Designing an antibody against a LuxR family regulator

The surface this antibody Fv covers is a patch of beta strands and adjoining loops, mixing charged side chains with small nonpolar ones. It belongs to a LuxR family transcriptional regulator from Embleya, possibly just one domain of it.

Target sequence: MDKLSLRTATKEQLASARSTSSGRSSVAMPGGSRRQLRQTLIALTAGNALDRHENPGEASLIVLTGHIRLSAGDDSVEGTSGDLLVVPEEPHTVEAVEDSAVILTVGTSGTTAGA

Starting design: VH: EVKLEESGGGLVQPGGSMKLSCAASGFPLSNMWVDWVRQSPEKGLEWVAEIKTKIMSFAIHYAESVKGRFTVSRDDSKSSVYLQMNSLRAEDTGIYYCSGQLFHYWGQGTLVTVSA VL: QVVLTQSPGIMSASPGEKVTITCSASSSVEEIYWFQQKPGTSPKLWIYSTDNLKSGVPARFRGSGSGTSYSLTISRMEAEDAATYYCQQNRKRPYTFGGGTKLEIK

Co-folded model of the target and the binder:
Amino acid sequence: MDKLSLRTATKEQLASARSTSSGRSSVAMPGGSRRQLRQTLIALTAGNALDRHENPGEASLIVLTGHIRLSAGDDSVEGTSGDLLVVPEEPHTVEAVEDSAVILTVGTSGTTAGA
Amino acid sequence: EVKLEESGGGLVQPGGSMKLSCAASGFPLSNMWVDWVRQSPEKGLEWVAEIKTKIMSFAIHYAESVKGRFTVSRDDSKSSVYLQMNSLRAEDTGIYYCSGQLFHYWGQGTLVTVSA
Amino acid sequence: QVVLTQSPGIMSASPGEKVTITCSASSSVEEIYWFQQKPGTSPKLWIYSTDNLKSGVPARFRGSGSGTSYSLTISRMEAEDAATYYCQQNRKRPYTFGGGTKLEIK
Repeated sequence: MDKLSLRTATKEQLASARSTSSGRSSVAMPGGSRRQLRQTLIALTAGNALDRHENPGEASLIVLTGHIRLSAGDDSVEGTSGDLLVVPEEPHTVEAVEDSAVILTVGTSGTTAGA
Repeated sequence: EVKLEESGGGLVQPGGSMKLSCAASGFPLSNMWVDWVRQSPEKGLEWVAEIKTKIMSFAIHYAESVKGRFTVSRDDSKSSVYLQMNSLRAEDTGIYYCSGQLFHYWGQGTLVTVSA
Repeated sequence: QVVLTQSPGIMSASPGEKVTITCSASSSVEEIYWFQQKPGTSPKLWIYSTDNLKSGVPARFRGSGSGTSYSLTISRMEAEDAATYYCQQNRKRPYTFGGGTKLEIK
């Protein structure tokens, strides 16, 4: 059994993101790379974004702290602490309105959601 | 402290042109997406345009009422966003605000009056 | 486009009264922003994403709602709360604002 404190990881990754020129930092959750369910904690400083142009498959975002905006086309939804956002299976952008930390969960049973 | 300051407003005749500027300080404009919003007694608050950052491919969107007549642009090296307004109409009269980072920051506004 | 209708257009409240301002959307939206504006000043973000108070906003303010129906509530009116309040949706372009509610003290 593996454990990661999200409270501690959030604090560490936000500090790291603030100290780097990219304004981004991330850490993979235990067992992620070799499992079908991949989870990453991502910290973004205000004004930074993730722009995903590839077909993402099934994904979700859990907002641990801060304020993000998830956009696809002309539609958007926002998330703050405690929100779960269902990520569309089309190109999208995650924008940090404030310093933010999120858990990105991606299904890896192939590069598409399939049938 | 984040500050936005609009300039370039004034009186213009219908059919005329005017360029507004929005100067940003206290936050890198390169990390700030900006919206233009105008306000008039007749129409209230009205979203006009947005311009995104480089990481978002400088995406631009306009309200239908201004599309084809207004052009938004940015110069991150000068920490400024611009609104070029052409073919101005009486209904374009109002106070124009630049607003940053999903409406978290607002300038003081600049008055545009379109009148014969 | 999404039309936002605010009610009432104008209201008065005495100090200490509970105030409720409503915002109705012509189609379902996920969240609403609220702005406060005083005469001669620009709008200020007051509540974002329906129920999140902007930093510095007094705790007597509360946002709530879902779907097409949203509200801003002041638990106990204070003189400094006299202002015009606007709701906004920014989920779908074009972003749109309500017509405003002018809140007066007394």

Every structure and outcome here comes from prediction, not from measured binding. H: and L: mark the antibody's heavy and light chains, target residues have no prefix, and numbering is sequential along each chain. Each mutant is built on, and compared with, the best design so far.

Problem: What do the replacements H:M56L and L:E31D do?

Solution: Predicted affinity is much higher, and both are kept. H:Leu56 retains methionine's packing on Thr93 and Glu95 and adds Ala49 and Asp51. The shorter L:Asp31 withdraws, in this model, from Val77 and the like-charged Glu78. Either change could be responsible.

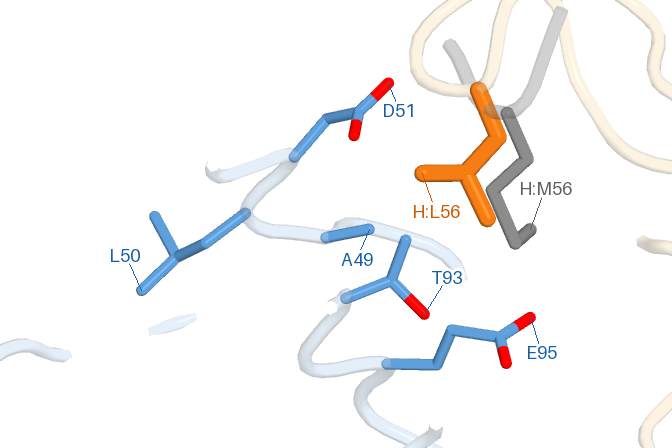
H:M56L beside Ala49, Asp51, Thr93 and Glu95, with the old side chain gray, the new orange and the target blue. Dashes in these pictures mark polar contacts in a single prediction; the text counts only contacts that most of the models share.

Problem: How do H:F27I, L:Y48W and L:R93N fare?

Solution: The calculation strongly disfavors them. The original residues touch Ala46, His67 and the Gly73–Asp74 loop, respectively. The mutant cannot be placed reliably, so contacts cannot identify the cause.

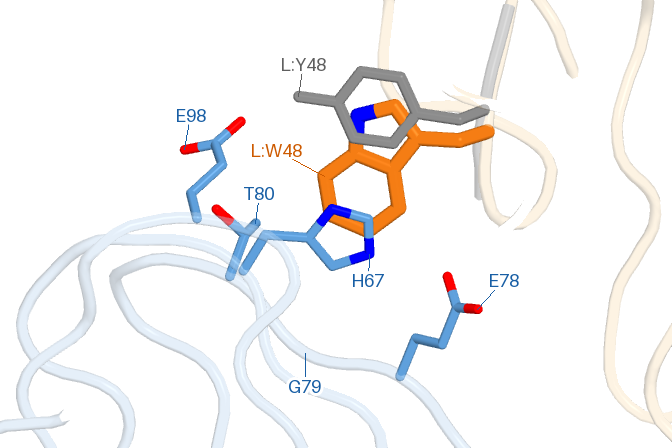
L:Y48W near His67, Thr80 and Glu98.

Problem: What about H:L102Q with L:R91H?

Solution: The pair is predicted to be very harmful. H:Leu102 lies against Arg69 and Glu78, and L:Arg91 pairs its backbone with Ser76. No dependable structure emerges to show what becomes of these contacts.

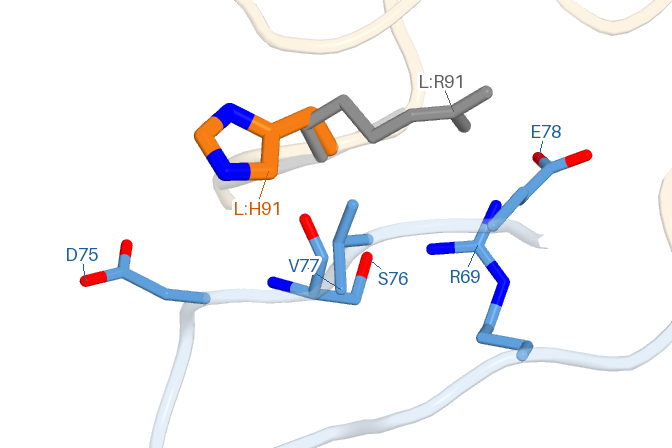
L:R91H near Asp75 and Ser76.

Problem: What follows from L:P94T and L:Y95F?

Solution: Predicted affinity is higher, and both carry forward. Removing the hydroxyl of L:Tyr95 ends its hydrogen bond to Arg69, while neither L:Pro94 nor L:Thr94 steadily touches the target. Nearby, L:Asn90 trades a bond to Arg69 for one to Glu78, so the benefit may be indirect.

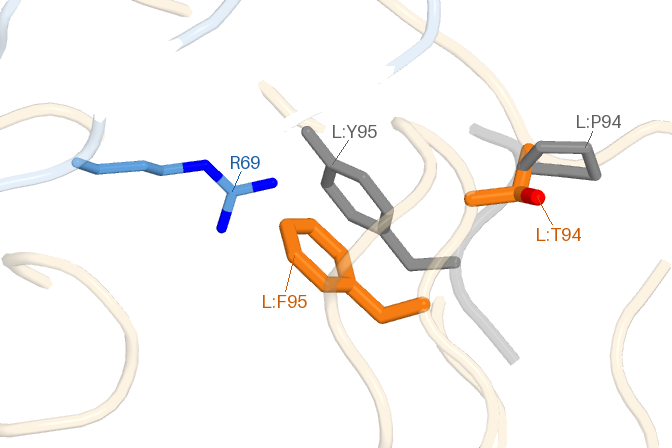
L:Y95F and L:P94T with Arg69.

Problem: Suppose we make H:I55M, L:Y33F and L:S49R?

Solution: Predicted affinity is much lower. H:Met55 adds contact with Asn48, and L:Arg49 gains a salt bridge to Asp83. However, L:Phe33 cannot make tyrosine's hydrogen bonds to His67 and Glu78, and serine's bond to the Glu78 side chain also goes. Those losses may outweigh the gains.

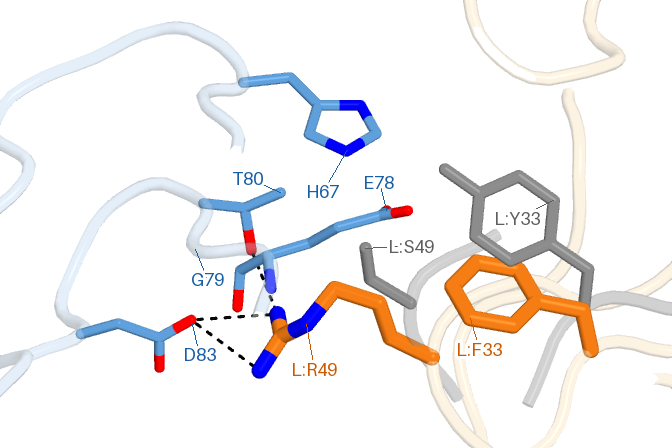
L:S49R and L:Y33F near His67, Glu78 and Asp83.

Problem: Where do H:K52R, L:N90Y and L:R93N lead?

Solution: The calculation disfavors this mutant. H:Arg52 keeps the salt bridge to Glu95 but brings its positive charge near Arg69. L:Tyr90 packs where asparagine made hydrogen bonds, and L:Asn93 bonds to Asp74 instead of Gly73. Repulsion and lost bonds are both plausible costs.

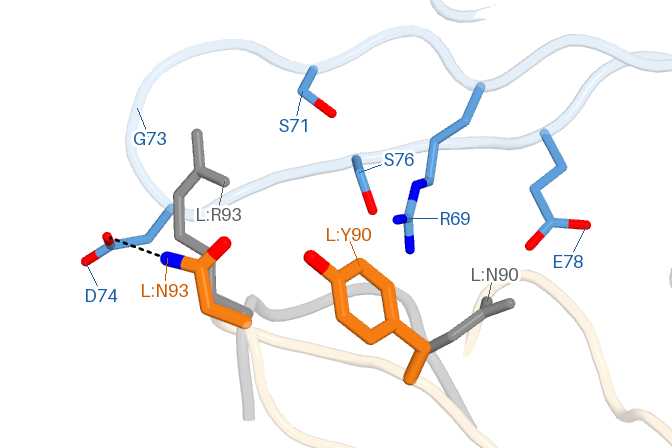
L:N90Y and L:R93N near Arg69, Asp74 and Ser76.

Problem: What happens with H:L56A and L:Y33I?

Solution: They are predicted to be very harmful. H:Ala56 gives up leucine's packing on Ala49, Asp51, Thr93 and Glu95, while L:Ile33 loses the bonds to His67 and Glu78. Both side chains seem too short to reach their partners.

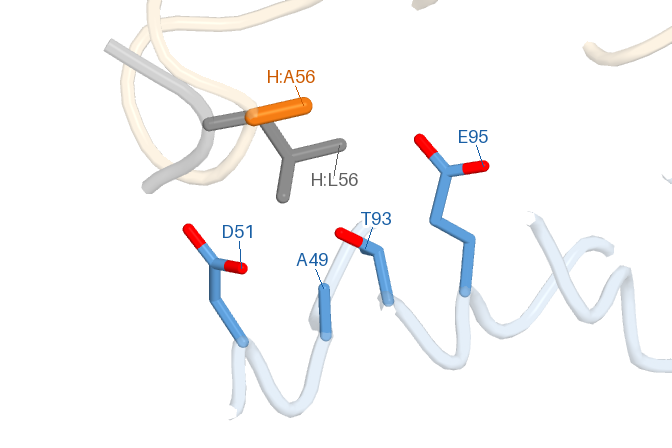
H:L56A beside Ala49, Asp51, Thr93 and Glu95.

Problem: How do L:E30I and L:D31Y compare?

Solution: They are predicted to be harmless but no better, and are not kept. L:Tyr31 bonds to Arg69 and rests on Glu78, but L:Ile30 only grazes Val77 and L:Asn90 loses its Glu78 bond. Gains and losses may cancel.

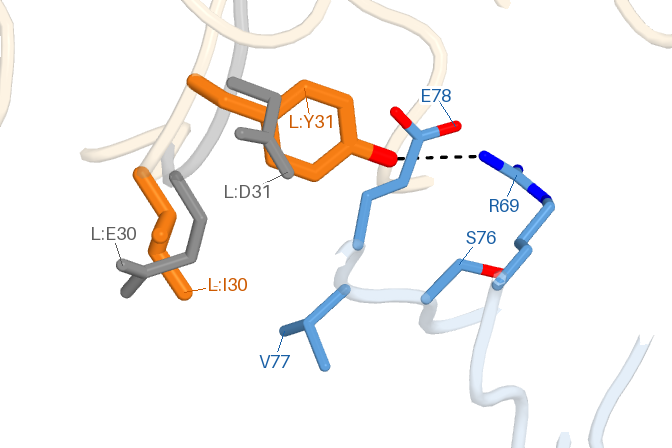
L:D31Y and L:E30I near Arg69, Val77 and Glu78.

Problem: What comes of H:K52H, H:Q101N and L:Y48N?

Solution: Predicted affinity is far lower. H:His52 offers Glu95 a hydrogen bond in place of a salt bridge, H:Asn101 loses the bond to the Ala96 backbone, and L:Asn48 bonds to His67 but forfeits the ring's packing on His67 and Thr80. Several anchors appear to weaken together.

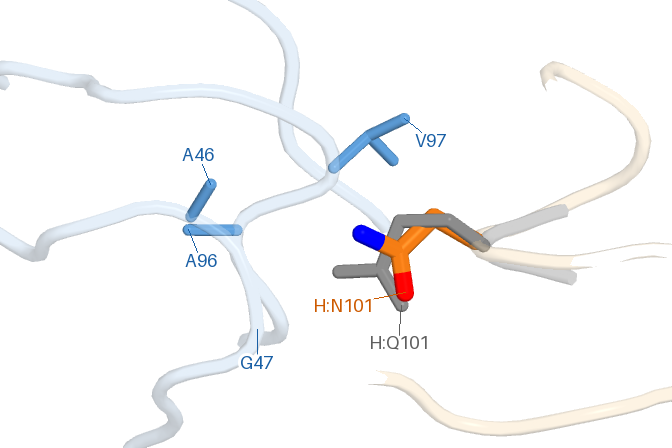
H:Q101N near Gly47, Ala96 and Val97.

Problem: And H:I55V with L:K92R?

Solution: Predicted affinity is about the same, and the best design so far stands. H:Val55 loosens contact with Ala49, apparently at little cost, while L:Arg92, like lysine, only brushes the target.

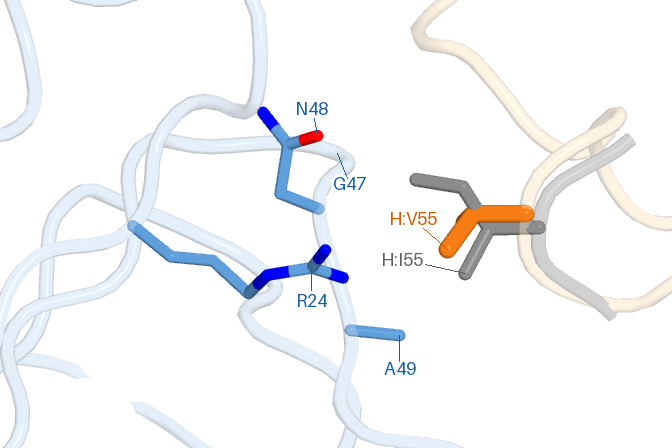
H:I55V near Gly47, Asn48 and Ala49.

Problem: What do H:F27T, H:L56F and L:Y48G bring?

Solution: They are strongly disfavored by the calculation. The rings lying against Ala46, His67 and Thr80 disappear, and a bulkier residue replaces the leucine beside Thr93. Without a trustworthy model of the complex, the cause stays open.

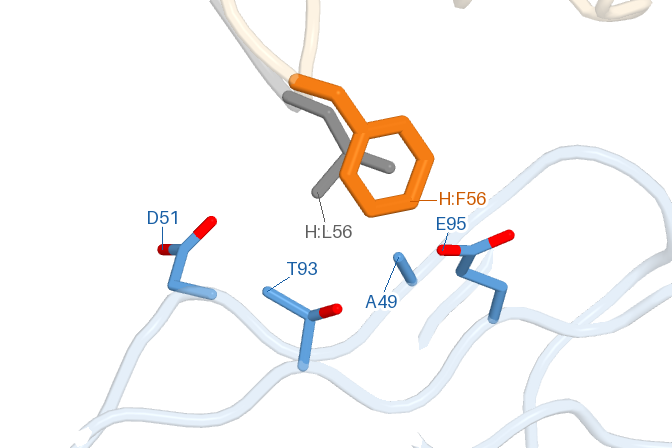
H:L56F beside Ala49, Thr93 and Glu95.

Problem: How does a mutant with H:I55K, H:H104Y and L:R91N fare?

Solution: The set is predicted to be helpful and is kept. Where histidine packed only against Val97, H:Tyr104 also packs against and hydrogen-bonds to His67 and Glu98, a plausible but unisolated contribution. H:Lys55 shifts from Ala49 to Asn48. L:Asn91 loses the Asp75 salt bridge but preserves backbone pairing with Ser76.

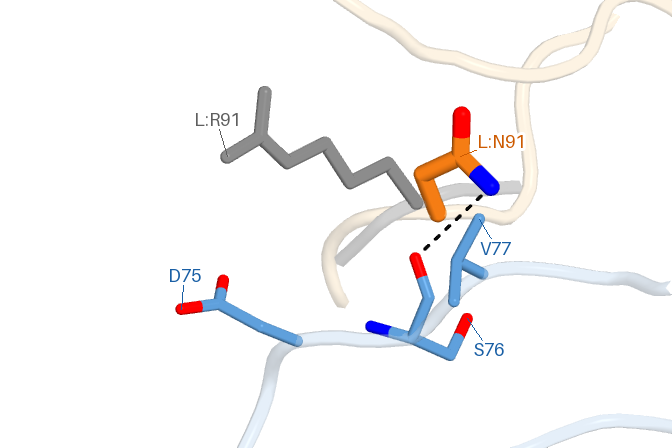
L:R91N beside Asp75, Ser76 and Val77.

Problem: What is the effect of L:E30T, L:S49A and L:N90H?

Solution: The calculation favors them, and all three carry forward. L:His90 packs against and bonds to Glu78, perhaps compensating as L:Ala49 surrenders serine's bonds to His67 and Glu78. L:Thr30 eases away from Val77.

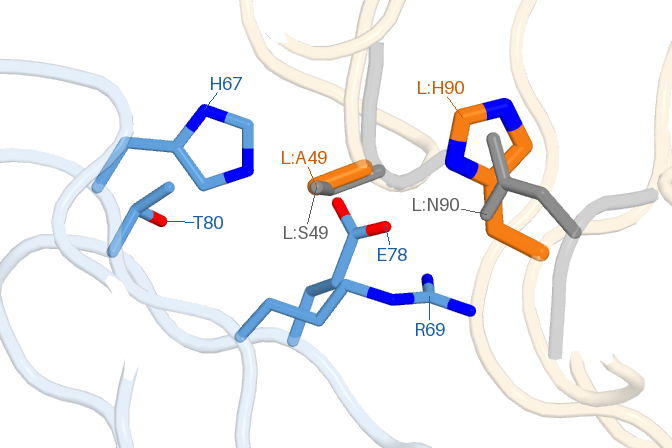
L:N90H and L:S49A near His67, Arg69 and Glu78.

Problem: What if we introduce H:N31F and L:D31L?

Solution: Predicted affinity is lower. H:Phe31 gains packing on Gly47 as H:Trp33 loses it. L:Asp31 by now bonds to the Glu78 backbone despite their like charges, which leucine's side chain cannot do. L:His90 also loses contacts, possibly adding to the cost.

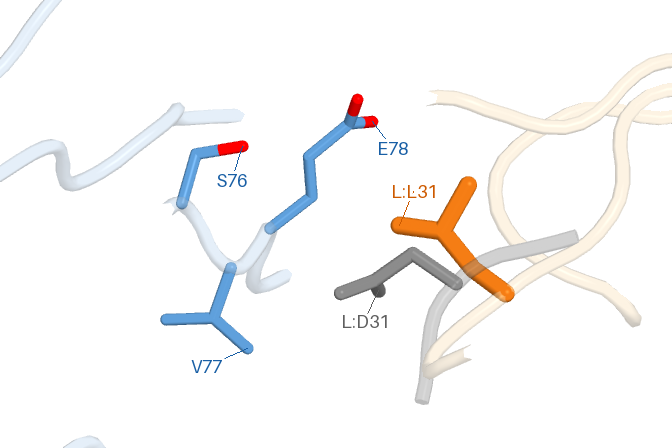
L:D31L beside Ser76, Val77 and Glu78.

Problem: How about H:Y104H with L:D31F?

Solution: This pair is predicted to be very harmful. H:His104 scarcely reaches His67, Val97 and Glu98, while L:Phe31 lies against Val77 and Glu78 without the backbone bond. Lost hydrogen bonds at either site may matter.

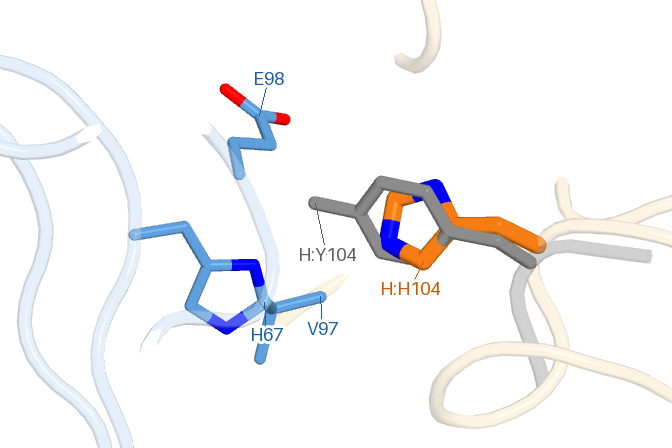
H:Y104H beside His67, Val97 and Glu98.

Problem: What results from H:K55M, L:D31S and L:N91V?

Solution: The mutant is disfavored by the calculation. H:Met55 adds packing on Ala49 but drops lysine's hydrogen bond to Asn48, L:Ser31 hardly meets Glu78, and L:Val91 lets go of Ser76. Each replacement removes a polar link, so the blame may be shared.

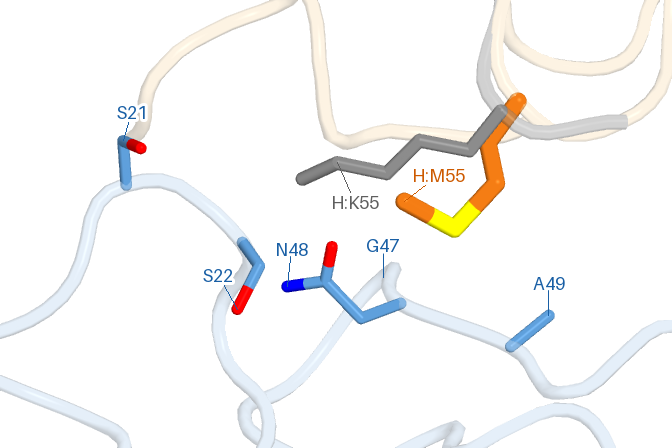
H:K55M near Asn48 and Ala49.

Problem: Where do L:D31L, L:N52Y and L:N91L take us?

Solution: Predicted affinity is much lower. L:Leu31 and L:Tyr52 still touch Glu78 and Thr80, respectively, but without hydrogen bonds, and L:Leu91 loses the Ser76 pairing. Packing alone seems a poor substitute along this stretch.

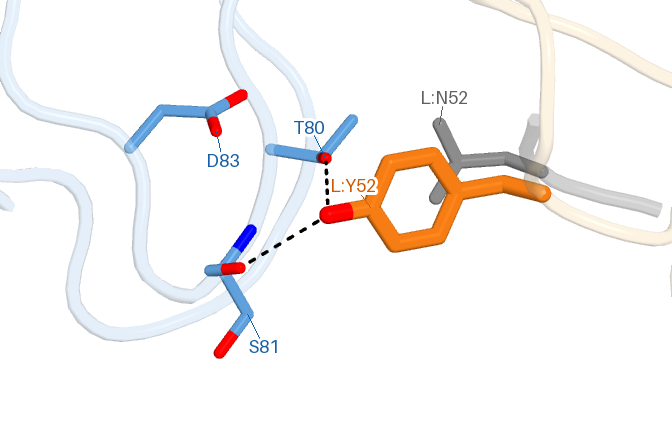
L:N52Y near Thr80, Ser81 and Asp83.

Problem: What do H:Y104H and L:H90N, both starting residues, do together?

Solution: They are predicted to be harmful. H:His104 holds Val97 but loses His67 and Glu98, while L:Asn90 keeps its backbone bond to Arg69 but loses Glu78. This suggests that tyrosine, histidine or both earn their place.

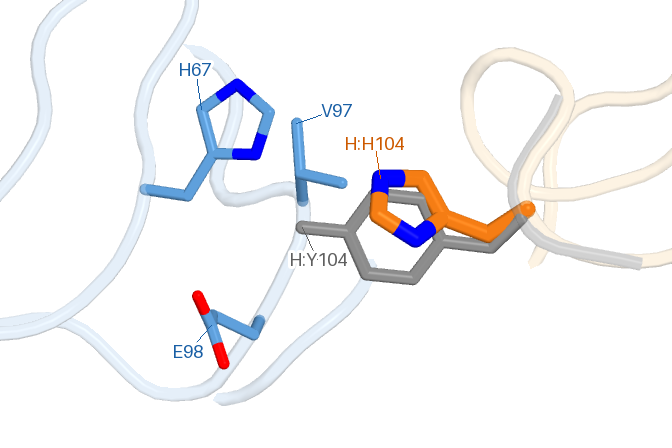
H:Y104H with His67, Val97 and Glu98.

The best design overall carries H:I55K, H:M56L, H:H104Y, L:E30T, L:E31D, L:S49A, L:N90H, L:R91N, L:P94T and L:Y95F. Its interface is confidently modelled, and its predicted affinity is much higher than the starting design's.

Final design: VH: EVKLEESGGGLVQPGGSMKLSCAASGFPLSNMWVDWVRQSPEKGLEWVAEIKTKKLSFAIHYAESVKGRFTVSRDDSKSSVYLQMNSLRAEDTGIYYCSGQLFYYWGQGTLVTVSA VL: QVVLTQSPGIMSASPGEKVTITCSASSSVTDIYWFQQKPGTSPKLWIYATDNLKSGVPARFRGSGSGTSYSLTISRMEAEDAATYYCQQHNKRTFTFGGGTKLEIK

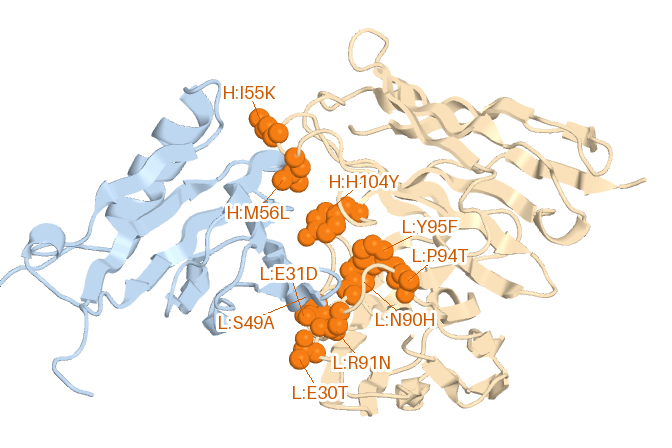
The final complex, with the target pale blue, the binder pale orange and changed side chains as orange spheres.

What, then, does this target want? The predictions favor side chains that both pack and hydrogen-bond around His67, Glu78 and Glu98: L:Tyr33, L:His90 and H:Tyr104. They favor short polar residues along Ser76 to Thr80, namely L:Asn91, L:Asp31 and L:Asn52, and positive partners for Glu95 and Asp74, supplied by H:Lys52 and L:Arg93. H:Trp33, H:Leu56, H:Leu102 and L:Tyr48 provide nonpolar packing, and H:Gln101 reaches the backbone at Val97.

Because replacements come in groups, these individual preferences remain inferences. The calculation generally disfavors mutants that trim the packing residues, bring positive charge near Arg69, or exchange hydrogen bonds along Ser76 to Thr80 for nonpolar bulk.